Designing an antibody Fv against Coxiella burnetii CBUD_1789

A lysine projects from a strand of the target, the MPN domain of the Coxiella burnetii UPF0758 protein CBUD_1789. The starting antibody's light chain surrounds this lysine, while its heavy chain covers a neighbouring helix.

Target: QLGCTQDAQQLLYAQLRHHESEVFACLFLDNRHRIIQFEKLFYGSINQASVHPREIIKRALYHNSAALIVAHNHPSGVPDPSQADRAATTHLKEALALIDVRLLDHIIIGDRNSFSFAESGLL

Starting Fv: VH: QITLKESGPTLVKPTQTLTLTCTFSGFSLAEPYILASWIRQPPGKALEWLASIVTEDFILNNPSLKSRLTVTKDTSKNQVVLTMTNMDPVDTATYYCARLLGKKGSTEDGSIWGQGTLVTVSS VL: DIQMTQSPSSLSTSVGDRVTITCRASQDIHGDLAWYQQKPGKAPKLLIYAASKLLSGVASRFSGSGSGTDFTFTISSLQPEDVATYFCQQHKTIPWTFGQGTKLEIK

A model of the two together, with the target as the first chain:
């Protein structure tokens, strides 16, 4: 479980670090936490209004996902979560739980490092 | 300063399994935030992404080729290995390994590719 | 899969001329587009990512623009060393897909 989120941080850093505005992406995972799909879904400031659980749920069901890791970047380079990030994460976790999809982590990508909600006990 | 070199057979018969090795020099695959990839280019056609690896348990695969591909990483030998089963003449291509994006802000921020190796699949 | 279509397939022009190459995605990729240069006999080299962001060390005569489905790559003043094939790649979703390339030659 921790190995999965640490591996995800490496992948997601490579995929998101170059964006100059916030981009929200998903790793769709199977029951063994293998990657089914990677998609960038939302562009712009991340909050409950811009992170659309309905759209994420549609994609999760389409891919027959058992679990998700989600991520976004902070153009400032500082990966610490905002209150908006925390609220959006809680909202998404609750929505996914209704369809039996586990949110394994939310990873925030900065310039030199990343922040993991799971590793920090905020998930 | 960082170089990648592909090695392996240049001629393979239909139905055989292809194994190609990518050796990194001037850089350690044990370092974080490195995503090694395999990409191929059939003669006169577009590049086709095959796979990218973080660890053997955390791999992005081209979905159309997933059942035929195995990618492994040996940090002690500084190598990434591609195995592709059931080769067919349509798989004839130049095969590249690459590190697609480096660490933000370094002189190696862009992609680094090997020179490629042509693999011909014929009777 | 997101298909990437480039135009033109080849182009021959003179040193100093402005070169324009276009790339169209089969669905919205926002700004998740990269441009590569591949010189004859060499591996591809990344020039531009995120549609318009020039990598460090890439000459300022190269530029990119566009969003959504339509993207443009421009060389403001063609130099002899720019002879190459240029291709786009979307980086929004896997499988990452590439345009078929535009072969650029000098008259």
């Amino acid at each position: 479980q921790l190995g999965c989120t640490q591996d995800a941080q490496q992948l997601l850093y490579a995929q998101l670090r170059h964006h100059e505005s916030e981009v929200f992406a998903c790793l769709f995972l199977d029951n063994r936490h293998r990657i089914i799909q990677f998609e960038k879904l939302f562009y712009g400031s991340i909050n409950q209004a811009s992170v659309h659980p309905r759209e994420i749920i549609k994609r999760a069901l389409y891919h027959n996902s058992a679990a998700l890791i989600v991520a976004h970047n902070h153009p400032s380079g500082v990966p610490d979560p905002s209150q908006a990030d925390r609220a959006a994460t809680t909202h998404l976790k609750e929505a996914l739980a209704l369809i039996d999809v586990r949110l394994l982590d939310h990873i925030i990508i900065g310039d030199r490092n990343s922040f993991s909600f799971a590793e920090s006990g905020l998930l | 300063q960082i170089t990648l070199k592909e090695s392996g057979p240049t001629l393979v018969k239909p139905t055989q399994t292809l194994t190609l090795t990518c050796t990194f020099s001037g850089f350690s695959l044990a370092e974080p935030y490195i995503l090694a990839s395999w990409i191929r280019q059939p003669p006169g056609k577009a590049l086709e992404w095959l796979a990218s690896i973080v660890t053997e348990d955390f791999i992005l695969n081209n979905p159309s080729l997933k059942s035929r591909l195995t990618v492994t990483k040996d940090t002690s030998k500084n190598q990434v290995v591609l195995t592709m089963t059931n080769m067919d003449p349509v798989d004839t291509a130049t095969y590249y390994c690459a590190r697609l994006l480096g660490k933000k802000g370094s002189t190696e921020d862009g992609s680094i590719w090997g020179q490629g190796t042509l693999v011909t699949v014929s009777s | 899969d997101i298909q990437m279509t480039q135009s033109p397939s080849s182009l021959s022009t003179s040193v100093g001329d402005r070169v324009t190459i276009t790339c169209r995605a089969s669905q919205d990729i926002h700004g998740d587009l990269a441009w590569y240069q591949q010189k004859p006999g060499k591996a591809p080299k990344l020039l531009i990512y995120a549609a318009s962001k020039l990598l460090s060390g890439v000459a300022s005569r190269f530029s990119g623009s566009g969003s959504g489905t339509d993207f443009t790559f421009t060389i403001s003043s063609l130099q002899p060393e720019d002879v190459a094939t240029y291709f786009c790649q979307q980086h929004k979703t896997i499988p990452w897909t590439f345009g078929q390339g535009t072969k650029l030659e000098i008259k």

Every structure and effect described here is a computed prediction, not a measurement. Antibody residues carry H: or L: for the heavy or light chain and are numbered sequentially along each. Unprefixed residues are the target's.

1. H:Asp57 grazes Arg34, H:Phe58 covers a patch including Ala8, Leu11, Leu27 and Ile35, and L:His30 rests on Tyr43. How does a mutant with H:D57Y, H:F58V and L:H30I compare with the start on predicted binding? It falls behind. H:Tyr57 reaches the target's first three residues, but H:Val58 keeps only Asp7 and Leu11, probably leaving the hydrophobic patch underfilled.

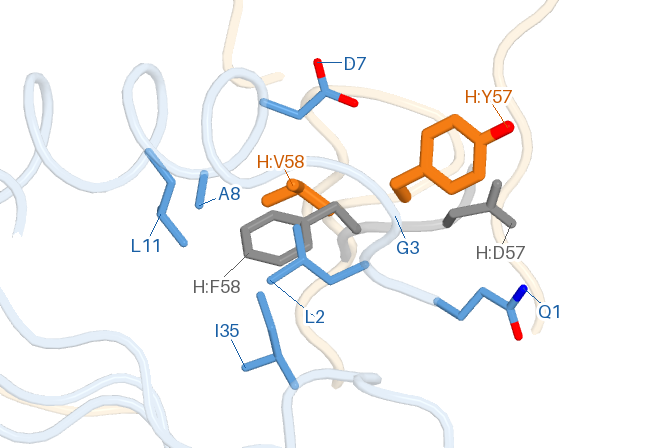
H:F58V and H:D57Y appear near Leu2, Asp7 and Leu11, with old side chains gray, new ones orange and target residues blue. Each close-up shows one of several predicted models, with close polar atoms joined by dashes; the text goes by what most predictions agree on, which may be fewer bonds.

2. H:Pro32 brushes Gln10, H:Thr55 hydrogen-bonds to Asp7, and H:Phe58 fills the hydrophobic patch. Would you expect H:P32S, H:T55H and H:F58I to destabilise the complex? Yes, it is likely much less stable. No reliable pose emerges, so contacts cannot explain why.

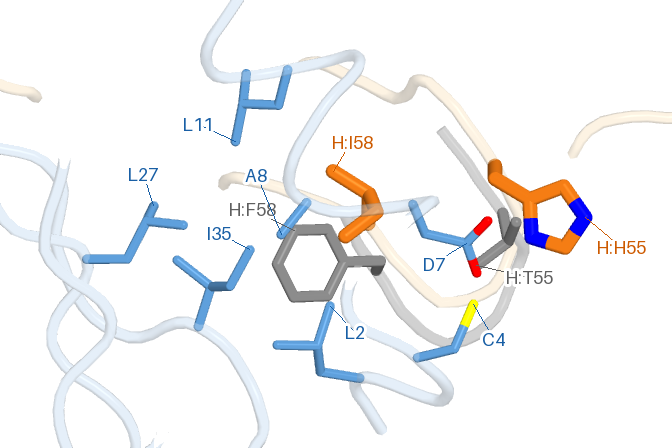
H:F58I and H:T55H are shown with Asp7, Leu11 and Ile35.

3. H:Val54 lies against Asp7, Gln10 and Leu11, H:Lys103 grazes Arg17, and H:Asp109 forms a salt bridge with it. Do H:V54M, H:K103Q and H:D109Y make a stronger or weaker binder? Weaker, by prediction. The pose shifts, H:Met54 misses Leu11 and the salt bridge disappears, any of which may contribute.

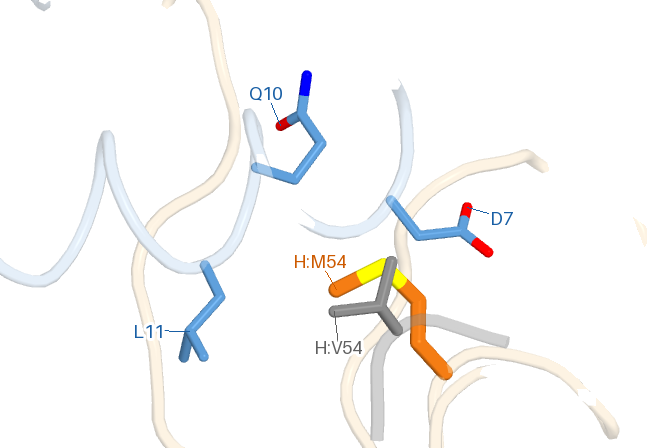
H:V54M is shown with Asp7, Gln10 and Leu11.

4. H:Asp57 skims Arg34, while L:Ile94 lies along Gln37 and Phe38, bonding through its backbone. Where do H:D57K and L:I94T put predicted binding? Slightly ahead, and this mutant becomes the current lead. H:Lys57 has no lasting partner. L:Thr94 keeps the backbone bonds and adds hydrogen bonds to Gln37 and the Phe38 backbone, suggesting that a hydroxyl suits this strand.

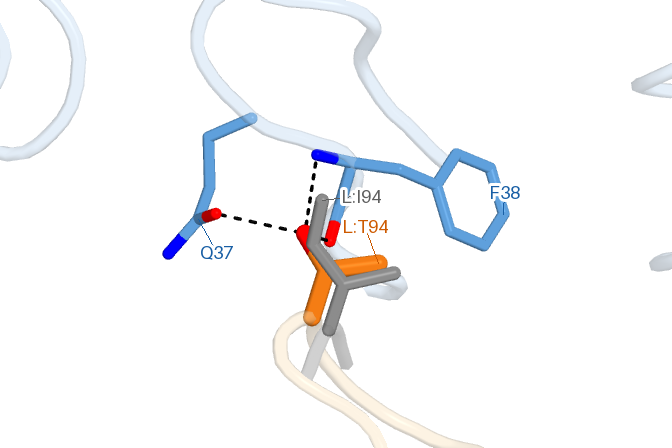
L:I94T is shown with Gln37 and Phe38.

5. H:Lys104 lightly touches Tyr13, Arg17 and Asp111, L:His30 meets Tyr43, and L:Thr94 bonds to Gln37 and Phe38. Would H:K104W, L:H30W and L:T94V destabilise the complex? Yes, probably severely. L:Trp30 gains contacts including Val23 and Phe42, but the pose moves and L:Val94 loses the strand hydrogen bonds, which extra bulk apparently cannot replace.

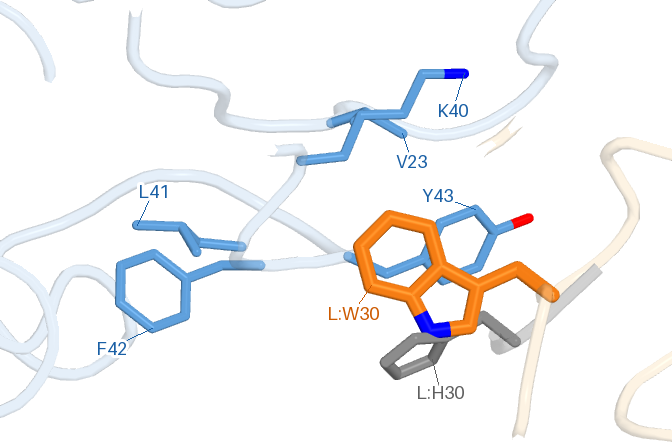
L:H30W is shown with Val23, Phe42 and Tyr43.

6. H:Tyr33 leans on Gln10 and Tyr13, and H:Phe58 occupies the hydrophobic patch. Is predicted binding stronger or weaker with H:Y33G and H:F58M? Neither, it is about on par with the current lead, which stays. H:Gly33 bonds to Gln10 through its backbone, and H:Met58 retains Asp7, Ala8 and Ile35, so neither ring seems essential.

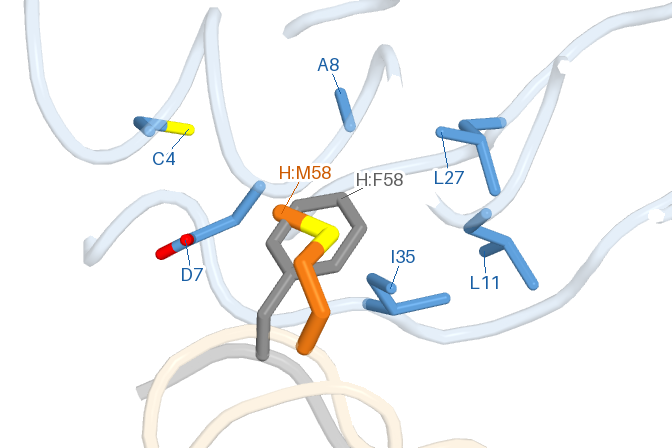
H:F58M is shown with Asp7, Ala8 and Ile35.

7. L:Lys53 pairs with Glu20, while L:Lys92 bonds to the Lys40 backbone and touches Tyr43. How does the mutant with L:K53H and L:K92L stack up? Behind the current lead in modelled binding. The Glu20 salt bridge goes, and L:Leu92 keeps its packing and main-chain bond but loses the side-chain bond. Either polar loss could matter.

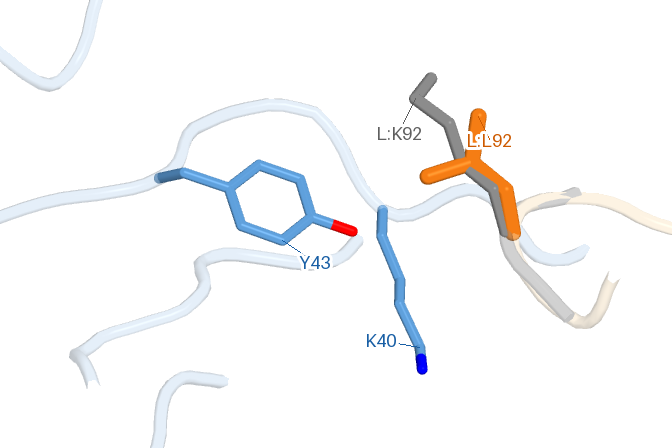
L:K92L is shown with Lys40 and Tyr43.

8. L:Asp32 forms a salt bridge with Lys40 and hydrogen bonds with His19 and Tyr43, while L:Thr93 touches Glu39. Should L:D32Y and L:T93Y destabilise the complex? Yes, the predicted loss is large. Both tyrosines contact the target, but L:Tyr32 makes none of the aspartate's bonds, and leaving Lys40 without its countercharge is a plausible cause.

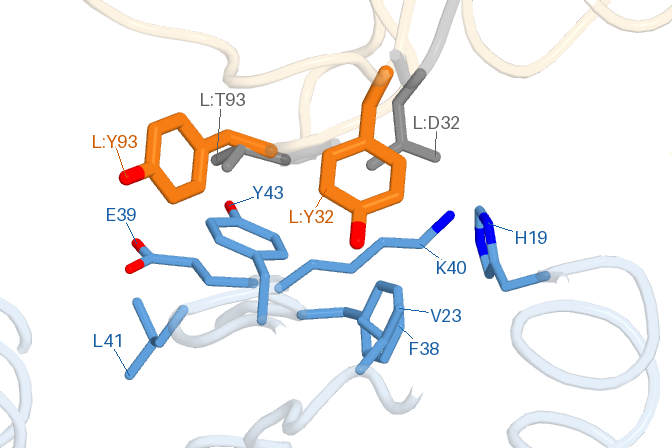
L:D32Y and L:T93Y are shown with His19, Glu39, Lys40 and Tyr43.

9. H:Thr55 bonds to Asp7, and L:Lys92 lies against Lys40 and Tyr43. Do H:T55S and L:K92W strengthen or weaken predicted binding? Neither, so the current lead stands. H:Ser55 preserves the Asp7 bond, and L:Trp92 preserves both bonds to the Lys40 backbone while reaching Val23 and Leu41. Retained hydrogen bonding may explain the tolerance.

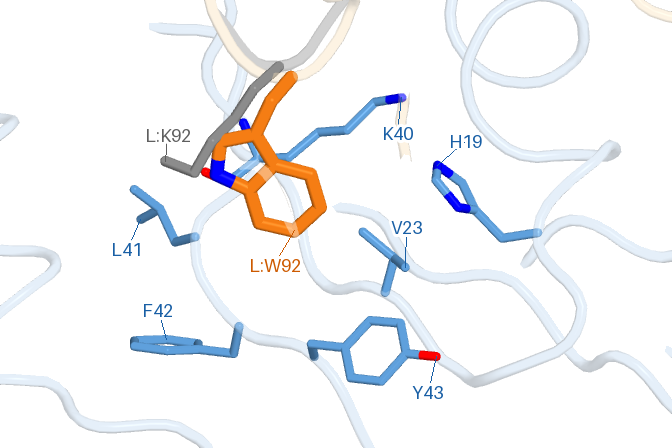
L:K92W is shown with Val23, Lys40 and Leu41.

10. H:Tyr33 contacts Gln10 and Tyr13, H:Leu101 skims Ala14 and Arg17, and L:His30 meets Tyr43. How do H:Y33G, H:L101S and L:H30N fare against the current lead? They trail in predicted binding. L:Asn30 still meets Tyr43, but H:Gly33 makes little contact and H:Phe58 loses Leu11 and Leu27, suggesting looser heavy-chain packing.

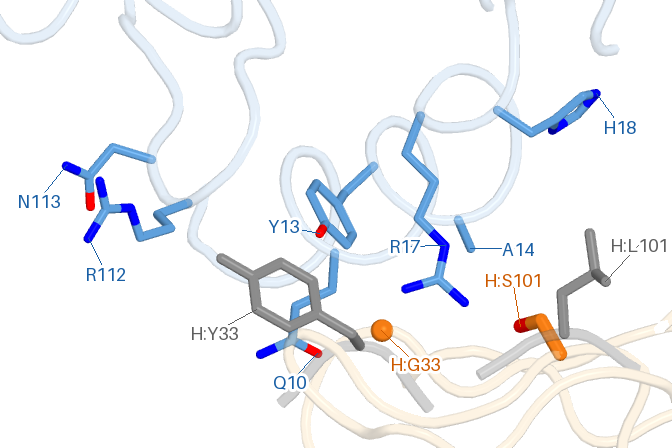
H:Y33G and H:L101S are shown with Gln10, Tyr13 and Ala14.

11. H:Tyr33 covers Gln10 and Tyr13, and the H:Gly102 backbone bonds to Arg17. Would you expect H:Y33S and H:G102D to destabilise the complex? No, stability likely stays about the same, and neither edit is kept. H:Ser33 retains Gln10 and H:Asp102 forms a salt bridge with Arg17, perhaps offsetting lost packing.

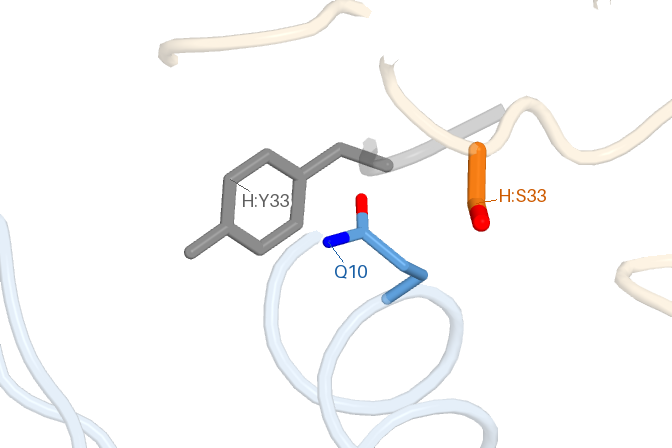
H:Y33S is shown with Gln10, the old binder overlaid on the new pose.

12. H:Ile34 grazes Gln10, L:His30 touches Tyr43, and L:Lys92 holds the Lys40 backbone. Is the mutant with H:I34Q, L:H30V and L:K92D a stronger or weaker binder? It is predicted to be far weaker. The first two positions keep their contacts. L:Asp92 bonds to Tyr43 but gives up both bonds to the Lys40 backbone, a likely source of the loss.

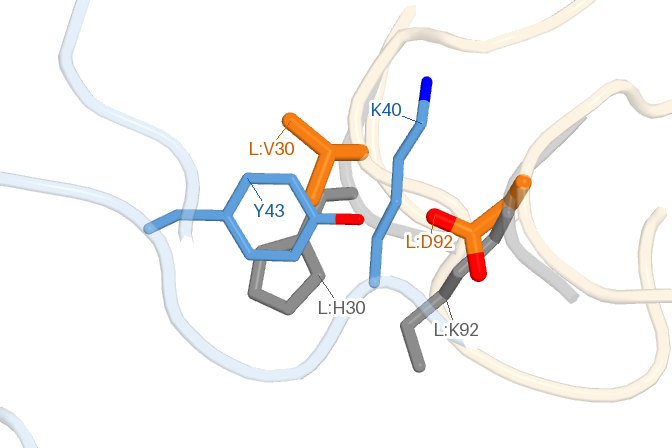
L:K92D and L:H30V are shown with Lys40 and Tyr43.

13. H:Leu60 sits against Leu11 and Ile35, L:Ile29 brushes Tyr43, and L:Lys92 bonds to Lys40. Where do H:L60F, L:I29M and L:K92W leave computed binding? Far behind the current lead. L:Trp92, tolerated earlier, keeps its bonds, while L:Met29 makes no lasting contact. H:Phe60 loses Ile35 and H:Phe58 loses Leu11 and Leu27, so the added ring may crowd the patch.

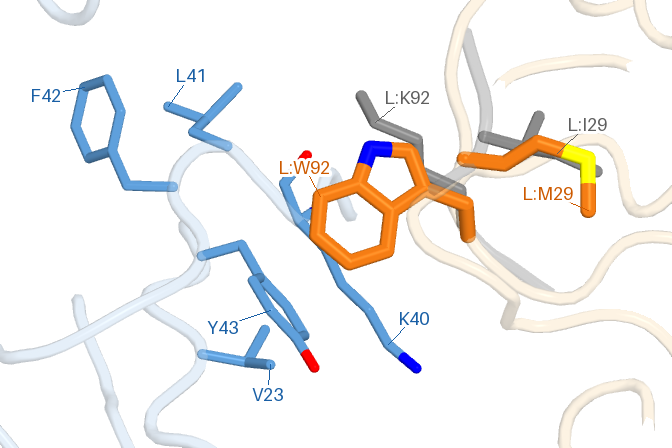
L:K92W and L:I29M are shown with Val23, Lys40 and Tyr43.

14. H:Phe58 fills the hydrophobic patch, H:Glu108 has no regular partner, and the L:His91 backbone bonds to Lys40. Would H:F58M, H:E108G and L:H91D destabilise the complex? No, it is likely stabilised, and this mutant becomes the current lead. H:Met58 holds Asp7, Ala8 and Ile35, while L:Asp91 gives Lys40 a second salt bridge. That pairing plausibly helps, though no mutant isolates it.

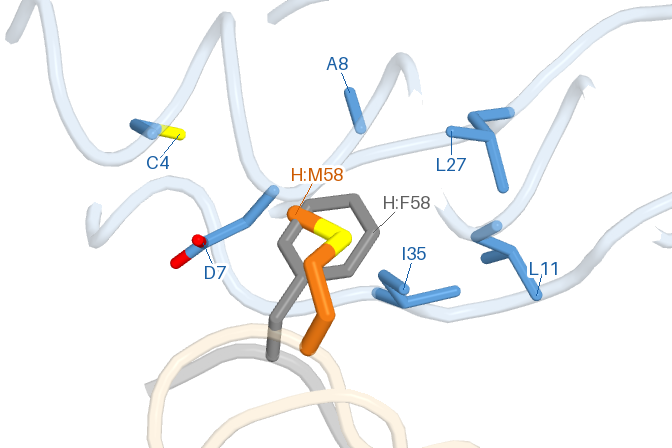
H:F58M is shown with Ala8, Leu11 and Ile35.

15. L:Asp32 and L:Lys92 both engage Lys40 and Tyr43. Do L:D32E and L:K92Y give a stronger or weaker binder? Much weaker, by prediction. The salt bridge and backbone bonds survive, so local contacts do not explain it. The longer acid or the new ring may strain the fit, as distant H:Thr55 loses its Asp7 bond.

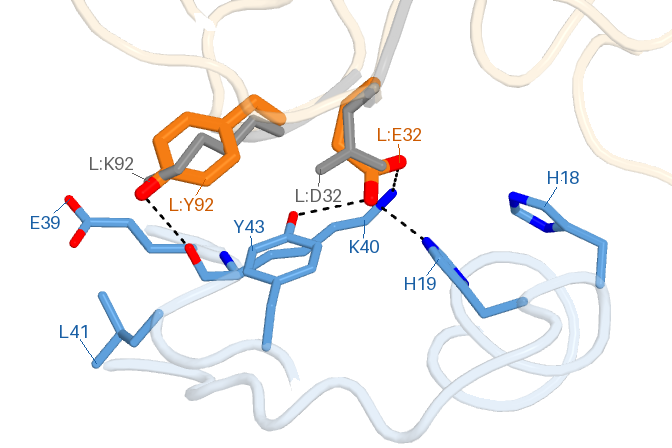
L:D32E and L:K92Y are shown with His19, Lys40 and Tyr43.

16. H:Tyr33 contacts Gln10 and Tyr13, H:Leu101 grazes Ala14, and H:Ser106 has no consistent contact. How do H:Y33G, H:L101S and H:S106E stack up on predicted binding? Roughly level, leaving the current lead in place. None of the new residues does more than brush the target, so the old side chains seem dispensable here.

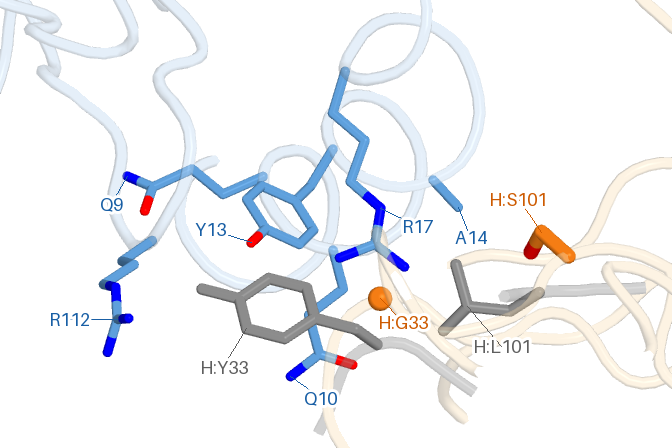
H:Y33G and H:L101S are shown with Gln10, Tyr13 and Ala14.

17. H:Glu56 and H:Thr107 lack lasting target contacts, while L:Trp96 rests on Gln15. Would you expect H:E56N, H:T107S and L:W96F to destabilise the complex? No, it is likely a little more stable, and all three are kept. L:Phe96 meets Phe38, and L:Thr94 regains a Gln37 hydrogen bond lost in mutant 14. The smaller ring may fit the strand better, though its share is uncertain.

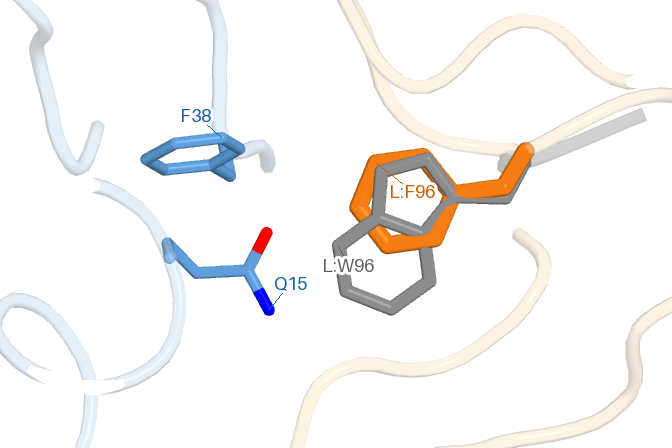
L:W96F is shown with Gln15 and Phe38.

The best design overall combines the edits of mutants 4, 14 and 17, and is predicted to bind far better than the start.

Final Fv: VH: QITLKESGPTLVKPTQTLTLTCTFSGFSLAEPYILASWIRQPPGKALEWLASIVTNKMILNNPSLKSRLTVTKDTSKNQVVLTMTNMDPVDTATYYCARLLGKKGSSGDGSIWGQGTLVTVSS VL: DIQMTQSPSSLSTSVGDRVTITCRASQDIHGDLAWYQQKPGKAPKLLIYAASKLLSGVASRFSGSGSGTDFTFTISSLQPEDVATYFCQQDKTTPFTFGQGTKLEIK

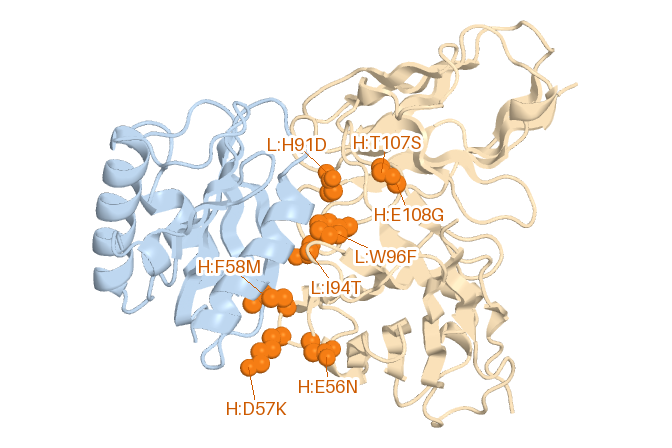
The final complex shows the target in pale blue and the binder in pale orange, with changed side chains as orange spheres.

The predictions favor a light chain that satisfies the charge and backbone of the Gln37 to Lys40 strand. That means short acids at L:32 and L:91 around Lys40, threonine at L:94, and a residue at L:92 that bonds to the Lys40 backbone, such as lysine or tryptophan. Phenylalanine at L:96 against Phe38 and lysine at L:53 near Glu20 complete this side. In the heavy chain, they favor a small hydroxyl at H:55 for Asp7, with valine at H:54, methionine or phenylalanine at H:58 and leucine at H:60 over the Leu11 and Ile35 patch. H:33 can be small.

They disfavor larger residues at L:32, aspartate at L:92, beta-branched residues at H:58, a ring at H:60 and the replacements tried for L:His30. Each of these comes bundled with other edits, so individual blame remains an inference.